# Shaping a nanobody against a Desulfuromonas SseB domain protein

Our target is an SseB protein N-terminal domain-containing protein from Desulfuromonas, possibly one domain of it: MTELDQALADYIEDEQKQGAFYDLVLNTKFYIPVYDEDKENVGKKDIQKDDSIEPVILESEGNHYLMMFENEERLSGWAKEQVSFVVLPGFVIVQMTPEKLYWAMNMGTDYQKQFVPEEISWLKDVVQQNLDEQEGAGEE

Our starting nanobody is: EVQLVESGGGLVQAGGSLRLSCVASGINVEIRALAWYRQPPGNERDWVATIFKQLLMYADSVKGRFTVSRDNAKNTLYLQMNSLEPEDTATYYCWDVKTKIWGQGTLVTVSS

The two are predicted to dock like this:
């Protein structure tokens, strides 16, 4: 059980805990499975070194889901094998997520959560407001 | 002010190819998350593809046929569409993930 797992459990029992949960989501580094045609080099991809990194997007009932896991063990457990992945913090994932896309976090565990597009859109506004406040407060 | 201007739409035969362009101003396409959407006649806008740095994401219906890319010197986003099918007929839009601003759209018609 991780700190994020506990924060999710607390939020489910008490809506006033949402701030702590979403703050952890934004600051968690997630393992995101990627498609990889080179099966001999399964492993971590580096956004600064590798070209054309394609995160796995799954479709279910007309909805598209970005898969994300708190650690490699959870990712491997879901995939039932070792797969290639990229590691991105939650605030980067928020900023790159298009409209109408879902997130599927820690699927296959007791701590799984799906995020709806409206929830992700709200998180985008939170991240953007924090960035604007930092820029507007600019100190030398 | 962010502005996105799509072009390159037109009439094409099934099995053909077409490249769409989205010229951006007020943002830097090299570092921005940008997406393509399409709206088939009489339907809602559907997500097609997203590019963010080296990250490329595609909807299942276009994976393997469409490629998103950019030209940083021209500040332009591209969508290369191959093996076009009549079901790809739609107005195609580019979209800035951060500002949620849409372009005007460019119509693609795929005839059988």
């Amino acid at each position: 059980m991780t700190e994020l797992d506990q924060a999710l459990a607390d939020y489910i029992e008490d809506e006033q805990k949402q701030g702590a949960f979403y703050d952890l989501v934004l600051n968690t580094k997630f393992y995101i499975p990627v498609y990889d045609e080179d099966k001999e080099n399964v492993g971590k991809k580096d956004i600064q070194k590798d070209d054309s990194i394609e995160p796995v997007i799954l479709e279910s009932e007309g909805n598209h889901y970005l898969m994300m896991f708190e650690n490699e063990e959870r990712l491997s457990g879901w995939a039932k094998e070792q797969v290639s992945f990229v590691v991105l913090p939650g605030f980067v994932i928020v900023q790159m997520t298009p409209e109408k896309l879902y997130w599927a976090m820690n699927m296959g565990t007791d701590y799984q959560k799906q995020f709806v597009p409206e929830e992700i859109s709200w998180l985008k506004d939170v991240v953007q407001q924090n960035l604007d406040e930092q820029e507007g407060a600019g100190e030398e | 002010e962010v502005q996105l201007v799509e072009s390159g739409g037109g009439l094409v035969q099934a099995g053909g190819s077409l490249r769409l362009s989205c010229v951006a101003s007020g943002i830097n396409v090299e570092i921005r998350a940008l997406a393509w959407y399409r709206q088939p006649p009489g339907n809602e806008r559907d997500w097609v593809a997203t590019i963010f740095k080296q990250l490329l994401m595609y909807a299942d219906s276009v994976k393997g046929r469409f490629t998103v890319s950019r030209d940083n010197a021209k500040n332009t986003l591209y969508l290369q569409m191959n093996s076009l099918e009549p079901e790809d007929t739609a107005t195609y839009y580019c979209w800035d993930v951060k500002t949620k601003i849409w372009g005007q759209g460019t119509l693609v018609t795929v005839s059988s």

Let's look at the site. The nanobody's CDR2 lies along target residues Ser52 to Pro55 and reaches the target's hydrophobic Ile47, Val92 and Met96. Its framework covers target Pro98 and Glu99, while CDR3 meets the helix bearing target Gln128. Numbering runs sequentially along each chain, without an antibody scheme.

All the structures and effects we discuss come from a structural model, so take them as plausible predictions that have not been measured. We compare each design with the best so far, which we call the reference.

## 1. p.Gln54Glu

We begin in CDR2, where Gln54 forms a backbone hydrogen bond with target Ile53. With glutamate here, the design is a poorer predicted binder, and it has no reliable placement. The new negative charge may be unwelcome near target Asp50 and Asp51.

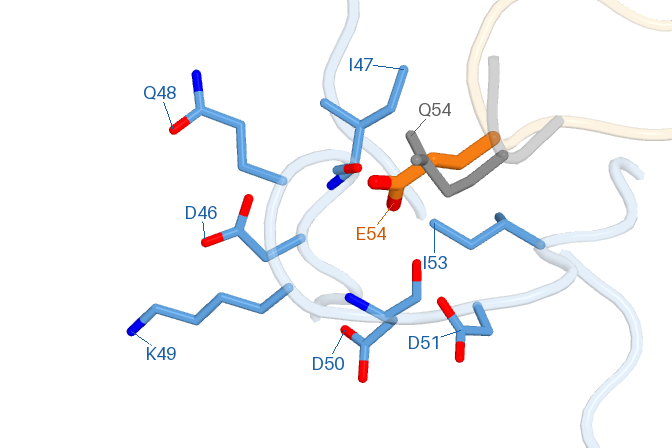
Here is p.Gln54Glu overlaid on the reference pose, with the old side chain gray, the new one orange, and target residues including Asp50, Asp51 and Ile53 blue. The close-ups each come from a single predicted structure, whose polar contacts are dashed; the text follows the consensus of the predictions, so the two can differ.

## 2. p.Phe52Pro

Proline replaces CDR2's Phe52, which rests on target Val92 and Met96. Predicted affinity decreases, and the binding geometry becomes uncertain. We have probably removed useful cover from that hydrophobic patch.

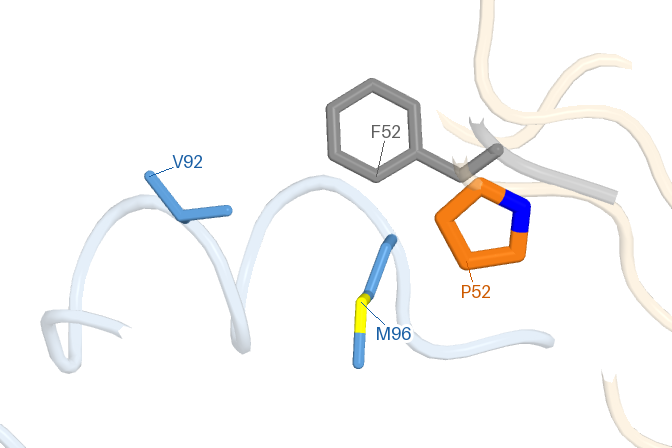
We see p.Phe52Pro on the reference pose, beside target Val92 and Met96.

## 3. p.Thr50Val, p.Gln54Ser and p.Leu55Val

Three CDR2 replacements arrive together. Thr50 only grazes target Met96 and Pro98, Gln54 bonds to the backbone of target Ile53, and Leu55 lies against target Ile47, Ile53 and Met96. The combination comes out ahead in the prediction and becomes our reference.

Val50 sits on target Pro98. Ser54 keeps the backbone bond and adds hydrogen bonds to the backbones of target Ile47 and Asp50, while Val55 touches target Ile53, Pro55 and Met96. Elsewhere, the binder gains contacts with target Gln95 and Met96 and loses some with His64 and Leu101. CDR2 may fit more closely, but we cannot credit any single replacement.

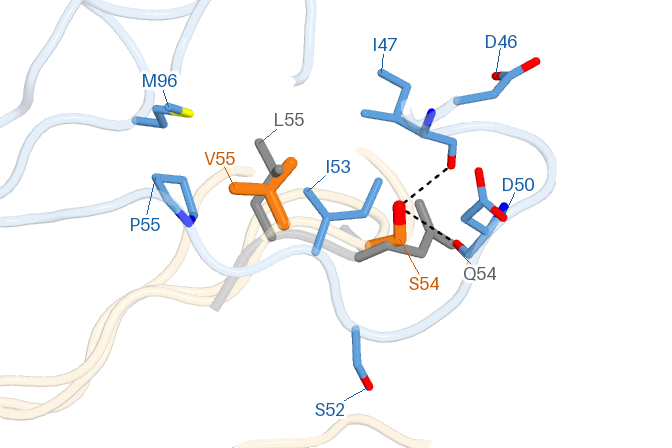
This view shows p.Leu55Val and p.Gln54Ser among target Ile47, Asp50, Ile53, Pro55 and Met96.

## 4. p.Leu56Val

Next, valine replaces CDR2's Leu56, which touches target Ser52 and pairs with the backbone of target Ile53. Predicted affinity increases sharply, and we carry this forward.

The pairing stays, and binder Ser54 gains packing and a backbone bond with target Ile47, although two salt bridges disappear elsewhere. Valine branches at its beta carbon and favors an extended backbone, which may steady this stretch against the target.

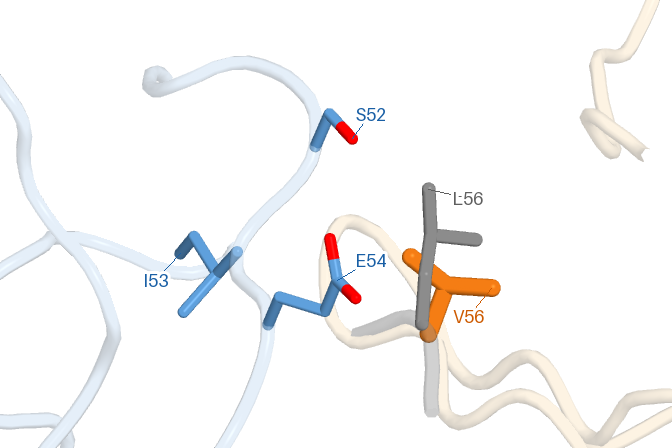
Target Ser52, Ile53 and Glu54 appear beside p.Leu56Val.

## 5. p.Val56Ile

Now isoleucine replaces that Val56, whose backbone bonds to target Ile53. Predicted affinity hardly moves, so valine stays. The bond persists, consistent with either beta-branched residue supporting the same backbone shape.

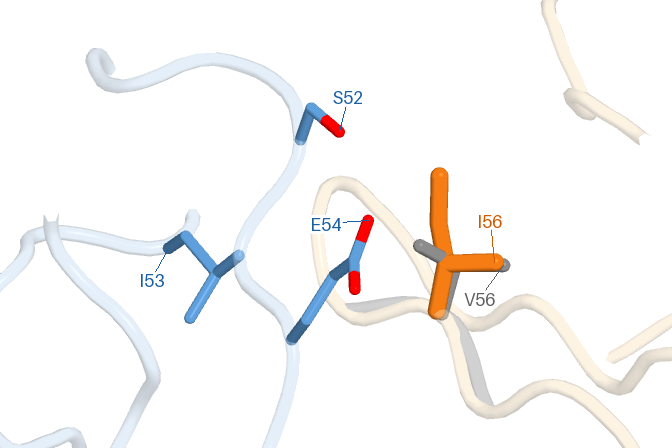
Here p.Val56Ile lies alongside target Ser52, Ile53 and Glu54.

## 6. p.Ser54Lys

CDR2's Ser54 hydrogen-bonds to the target backbone at Ile47, Asp50 and Ile53. What about lysine? It gives a much poorer predicted binder, with no dependable pose. Despite the acidic residues nearby, a long side chain probably cannot reproduce serine's close fit in this target loop.

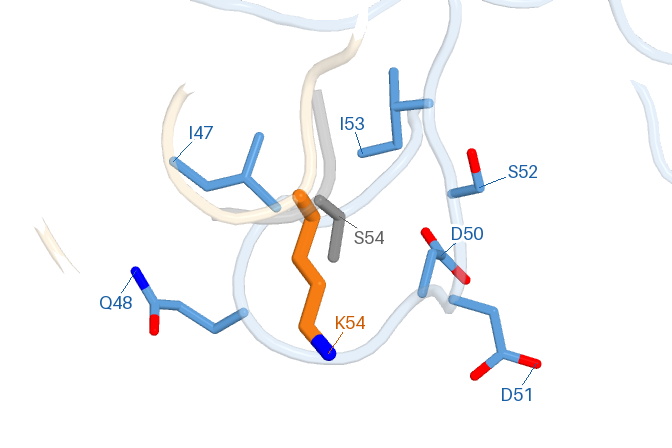
We see p.Ser54Lys with target Ile47, Asp50, Asp51 and Ile53.

## 7. p.Tyr58Phe

Tyr58, in CDR2, leans on target Glu54, and phenylalanine removes its hydroxyl. The design comes out about level in the prediction, leaving the reference unchanged. The ring now only brushes that glutamate, suggesting that neither the hydroxyl nor close packing contributes much.

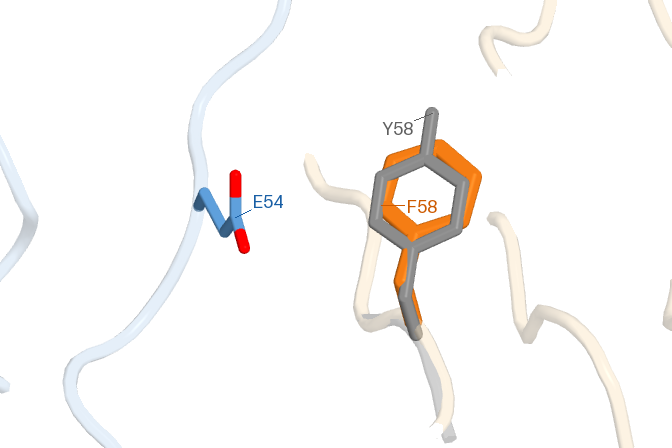
This is p.Tyr58Phe next to target Glu54.

## 8. p.Ser54Tyr

We return to binder Ser54, nestled against target Ile47 and Ile53, and try tyrosine. This is predicted to weaken binding greatly, and no convincing complex emerges. Tyrosine has a hydroxyl too, but its bulky ring likely puts it beyond the backbone groups that serine reaches.

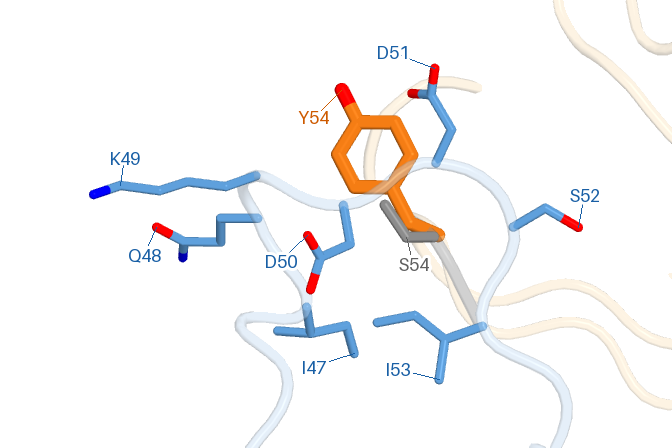
Target Ile47, Asp50 and Ile53 are drawn with p.Ser54Tyr.

## 9. p.Tyr58His

Histidine now replaces binder Tyr58, the ring against target Glu54. Predicted binding is essentially unchanged, and we keep tyrosine. His58 hydrogen-bonds to that glutamate, which binder Val56 now touches too. The new bond may merely replace one made with water.

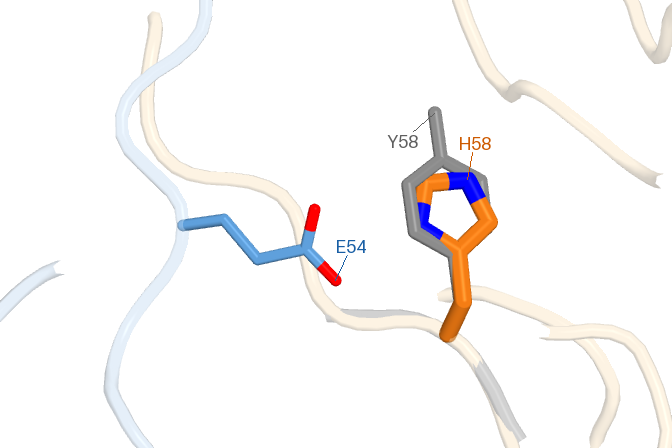
Here p.Tyr58His appears beside target Glu54.

## 10. p.Val50Phe

CDR2's Val50 sits against target Met96 and Pro98. With phenylalanine there, the design is expected to be a far weaker binder. We have no trustworthy contacts to inspect, but the ring plausibly needs more room than this spot offers.

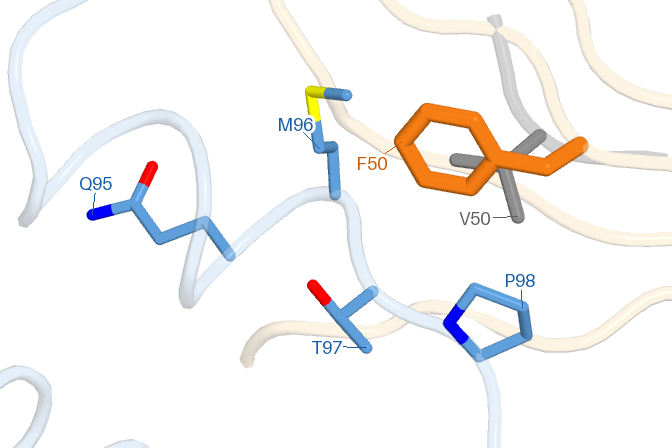
We see p.Val50Phe by target Gln95, Met96, Thr97 and Pro98.

## 11. p.Lys98Arg

Over in CDR3, arginine replaces Lys98, which forms a salt bridge with target Glu135. This is a better predicted binder and our new reference.

Arg98 forms salt bridges with both target Asp132 and Glu135, lies against target Leu131, and makes a backbone hydrogen bond to target Gln128. The charge is the same, so the benefit likely comes from arginine's reach and its broad guanidinium group.

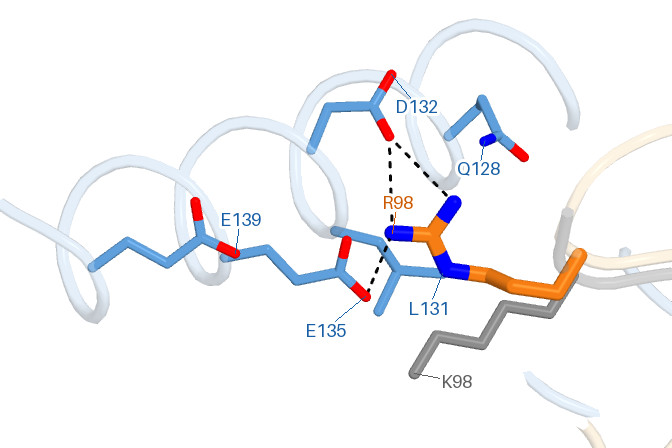
This is p.Lys98Arg with target Gln128, Leu131, Asp132 and Glu135.

## 12. p.Phe52Gly

Glycine replaces binder Phe52, the ring covering target Val92 and Met96. The design falls far behind in the prediction, with its placement unresolved. As with proline, lost hydrophobic packing is the likely cause, and glycine may also loosen CDR2.

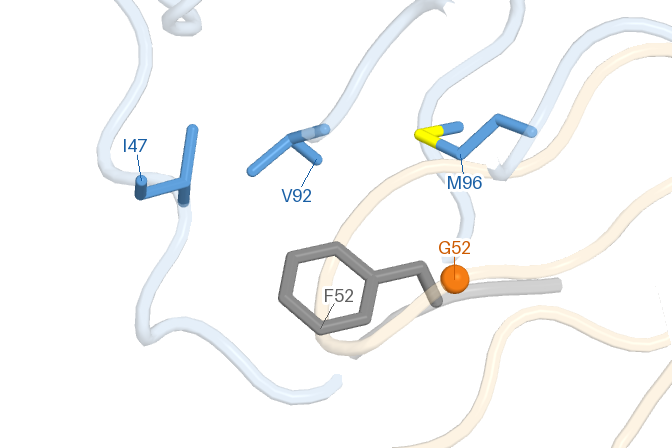
Target Ile47, Val92 and Met96 accompany p.Phe52Gly.

## 13. p.Val55Ser, p.Val97Leu and p.Arg98Met

These replacements span two loops. In CDR2, Val55 contacts target Ile47, Ile53, Pro55 and Met96. In CDR3, Val97 touches target Gln95, and Arg98 pairs with target Asp132 and Glu135. Predicted affinity decreases steeply, and no clear pose remains.

Serine puts a polar group among hydrophobic neighbors, leucine adds bulk, and methionine cannot form salt bridges. Any of these could contribute, and we cannot separate them.

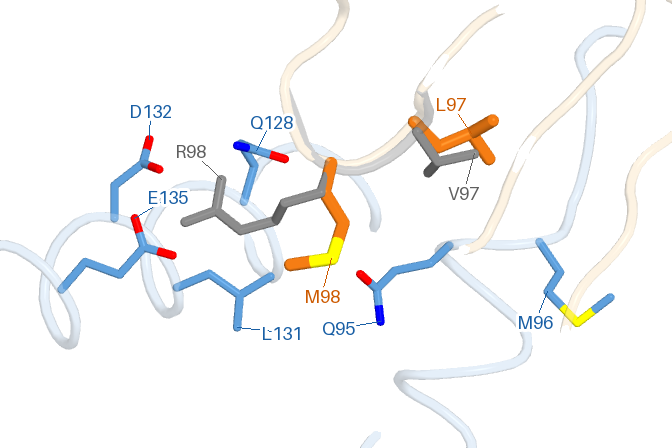
We see p.Arg98Met and p.Val97Leu on the reference pose, near target Gln95, Asp132 and Glu135.

## 14. p.Val55Ile

Isoleucine adds one carbon to binder Val55, which sits among target Ile47, Ile53, Pro55 and Met96. The replacement is predicted to weaken binding.

Ile55 keeps those neighbors and reaches target Leu88, but binder Val50 loses target Met96, and contacts shift in the framework and CDR3. The extra bulk may nudge the nanobody out of position.

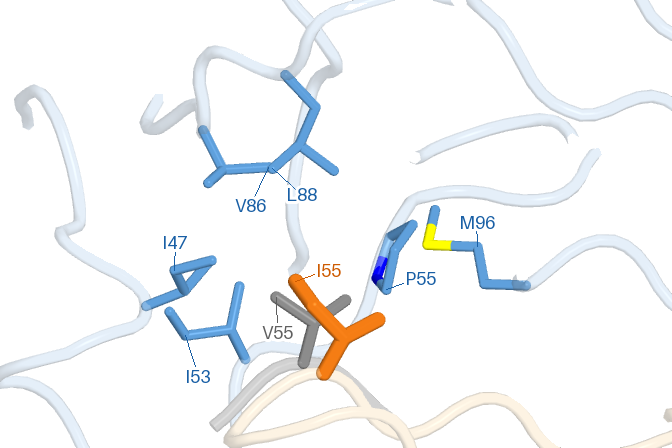
Here is p.Val55Ile among target Ile47, Ile53, Pro55, Leu88 and Met96.

## 15. p.Met57Leu

Leucine replaces CDR2's Met57, which lies across target Pro55, Ile57 and Met96. The design is expected to be a stronger binder, so it becomes the reference.

Leu57 retains target Pro55 and Met96 but gives up target Ile57. The contacts alone don't explain the gain, though a less flexible side chain may cost less to hold still.

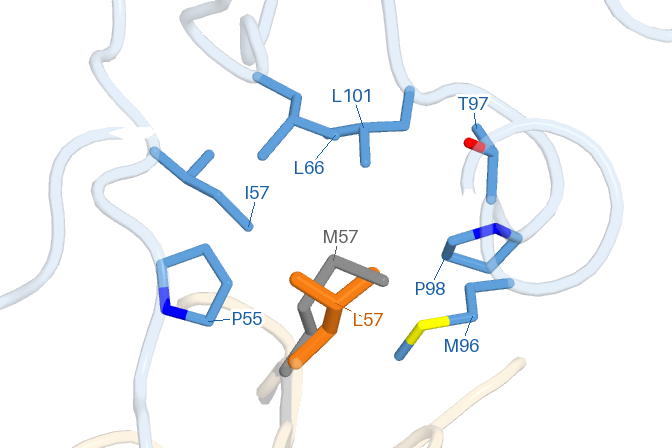
This view places p.Met57Leu beside target Pro55, Ile57 and Met96.

## 16. p.Val55Ala

Alanine replaces binder Val55 in the cluster of target Ile47, Ile53, Pro55 and Met96. We get a much poorer predicted binder whose position is uncertain. A lone methyl group probably leaves this hydrophobic space underfilled.

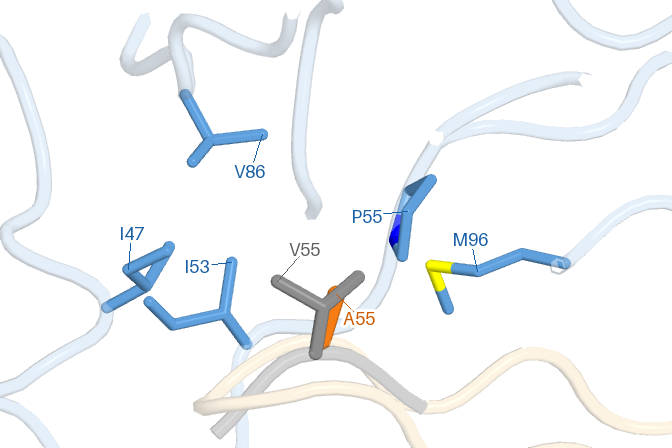
Here p.Val55Ala is overlaid on the reference pose among target Ile47, Ile53, Pro55 and Met96.

## 17. p.Val55Ile

With Leu57 now in the binder, isoleucine again replaces Val55, which still touches target Ile47, Ile53, Pro55 and Met96. It comes out behind in the prediction, so valine remains.

Ile55 adds target Val86 and Leu88, but binder Ser54 loses its backbone-to-backbone bond with target Ile47, and binder Leu57 loses target Met96. Again, the larger residue seems to gain contacts at its neighbors' expense.

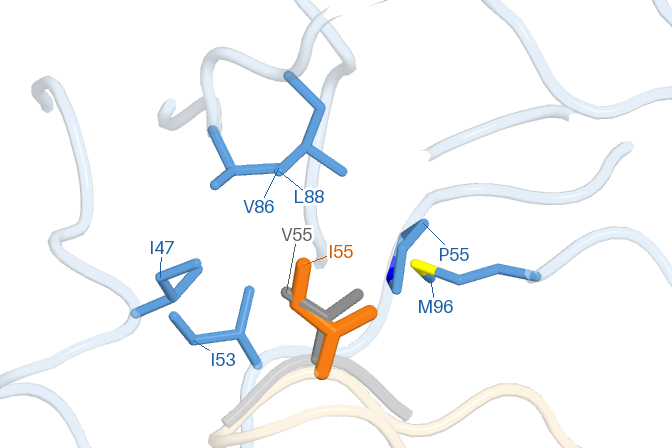
We see p.Val55Ile with target Ile47, Val86, Leu88 and Met96.

## What this target wants from a binder

Design 15 is the best overall, carrying p.Thr50Val, p.Gln54Ser, p.Leu55Val, p.Leu56Val, p.Met57Leu and p.Lys98Arg. It is a far better predicted binder than the start, with a confidently modelled interface.

Its sequence is: EVQLVESGGGLVQAGGSLRLSCVASGINVEIRALAWYRQPPGNERDWVAVIFKSVVLYADSVKGRFTVSRDNAKNTLYLQMNSLEPEDTATYYCWDVRTKIWGQGTLVTVSS

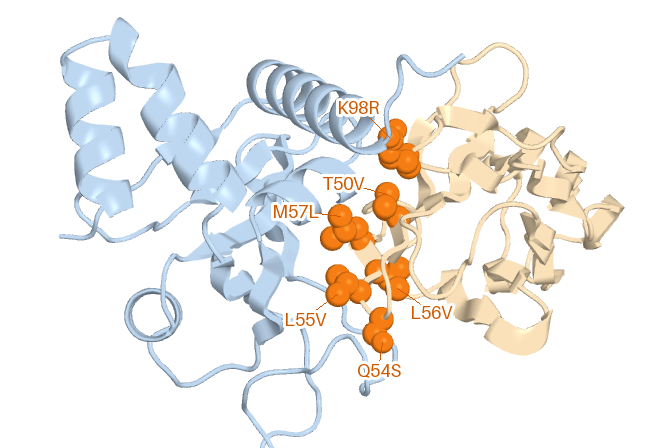
The whole final complex shows the target in pale blue, the binder in pale orange, and side chains changed from the start as orange spheres.

The predictions favor a CDR2 that fits closely around target Met96, with a ring at binder position 52, valines at 50 and 55, and leucine at 57. They also favor the binder's small Ser54 bonding into the target's loop backbone, and a beta-branched residue at 56 pairing with target Ile53. In CDR3, Arg98 suits the target's acidic Asp132 and Glu135. Framework Tyr37, Asp46 and Trp47, which were not varied, engage target Pro98 to Lys100.

Binder position 58 accepts each ring tried. Elsewhere in the binder, the predictions advise against bulk at 50, losing the ring at 52, large or charged residues at 54, and going either larger or smaller than valine at 55. On this surface, they reward a well-matched side chain size more consistently than extra contacts.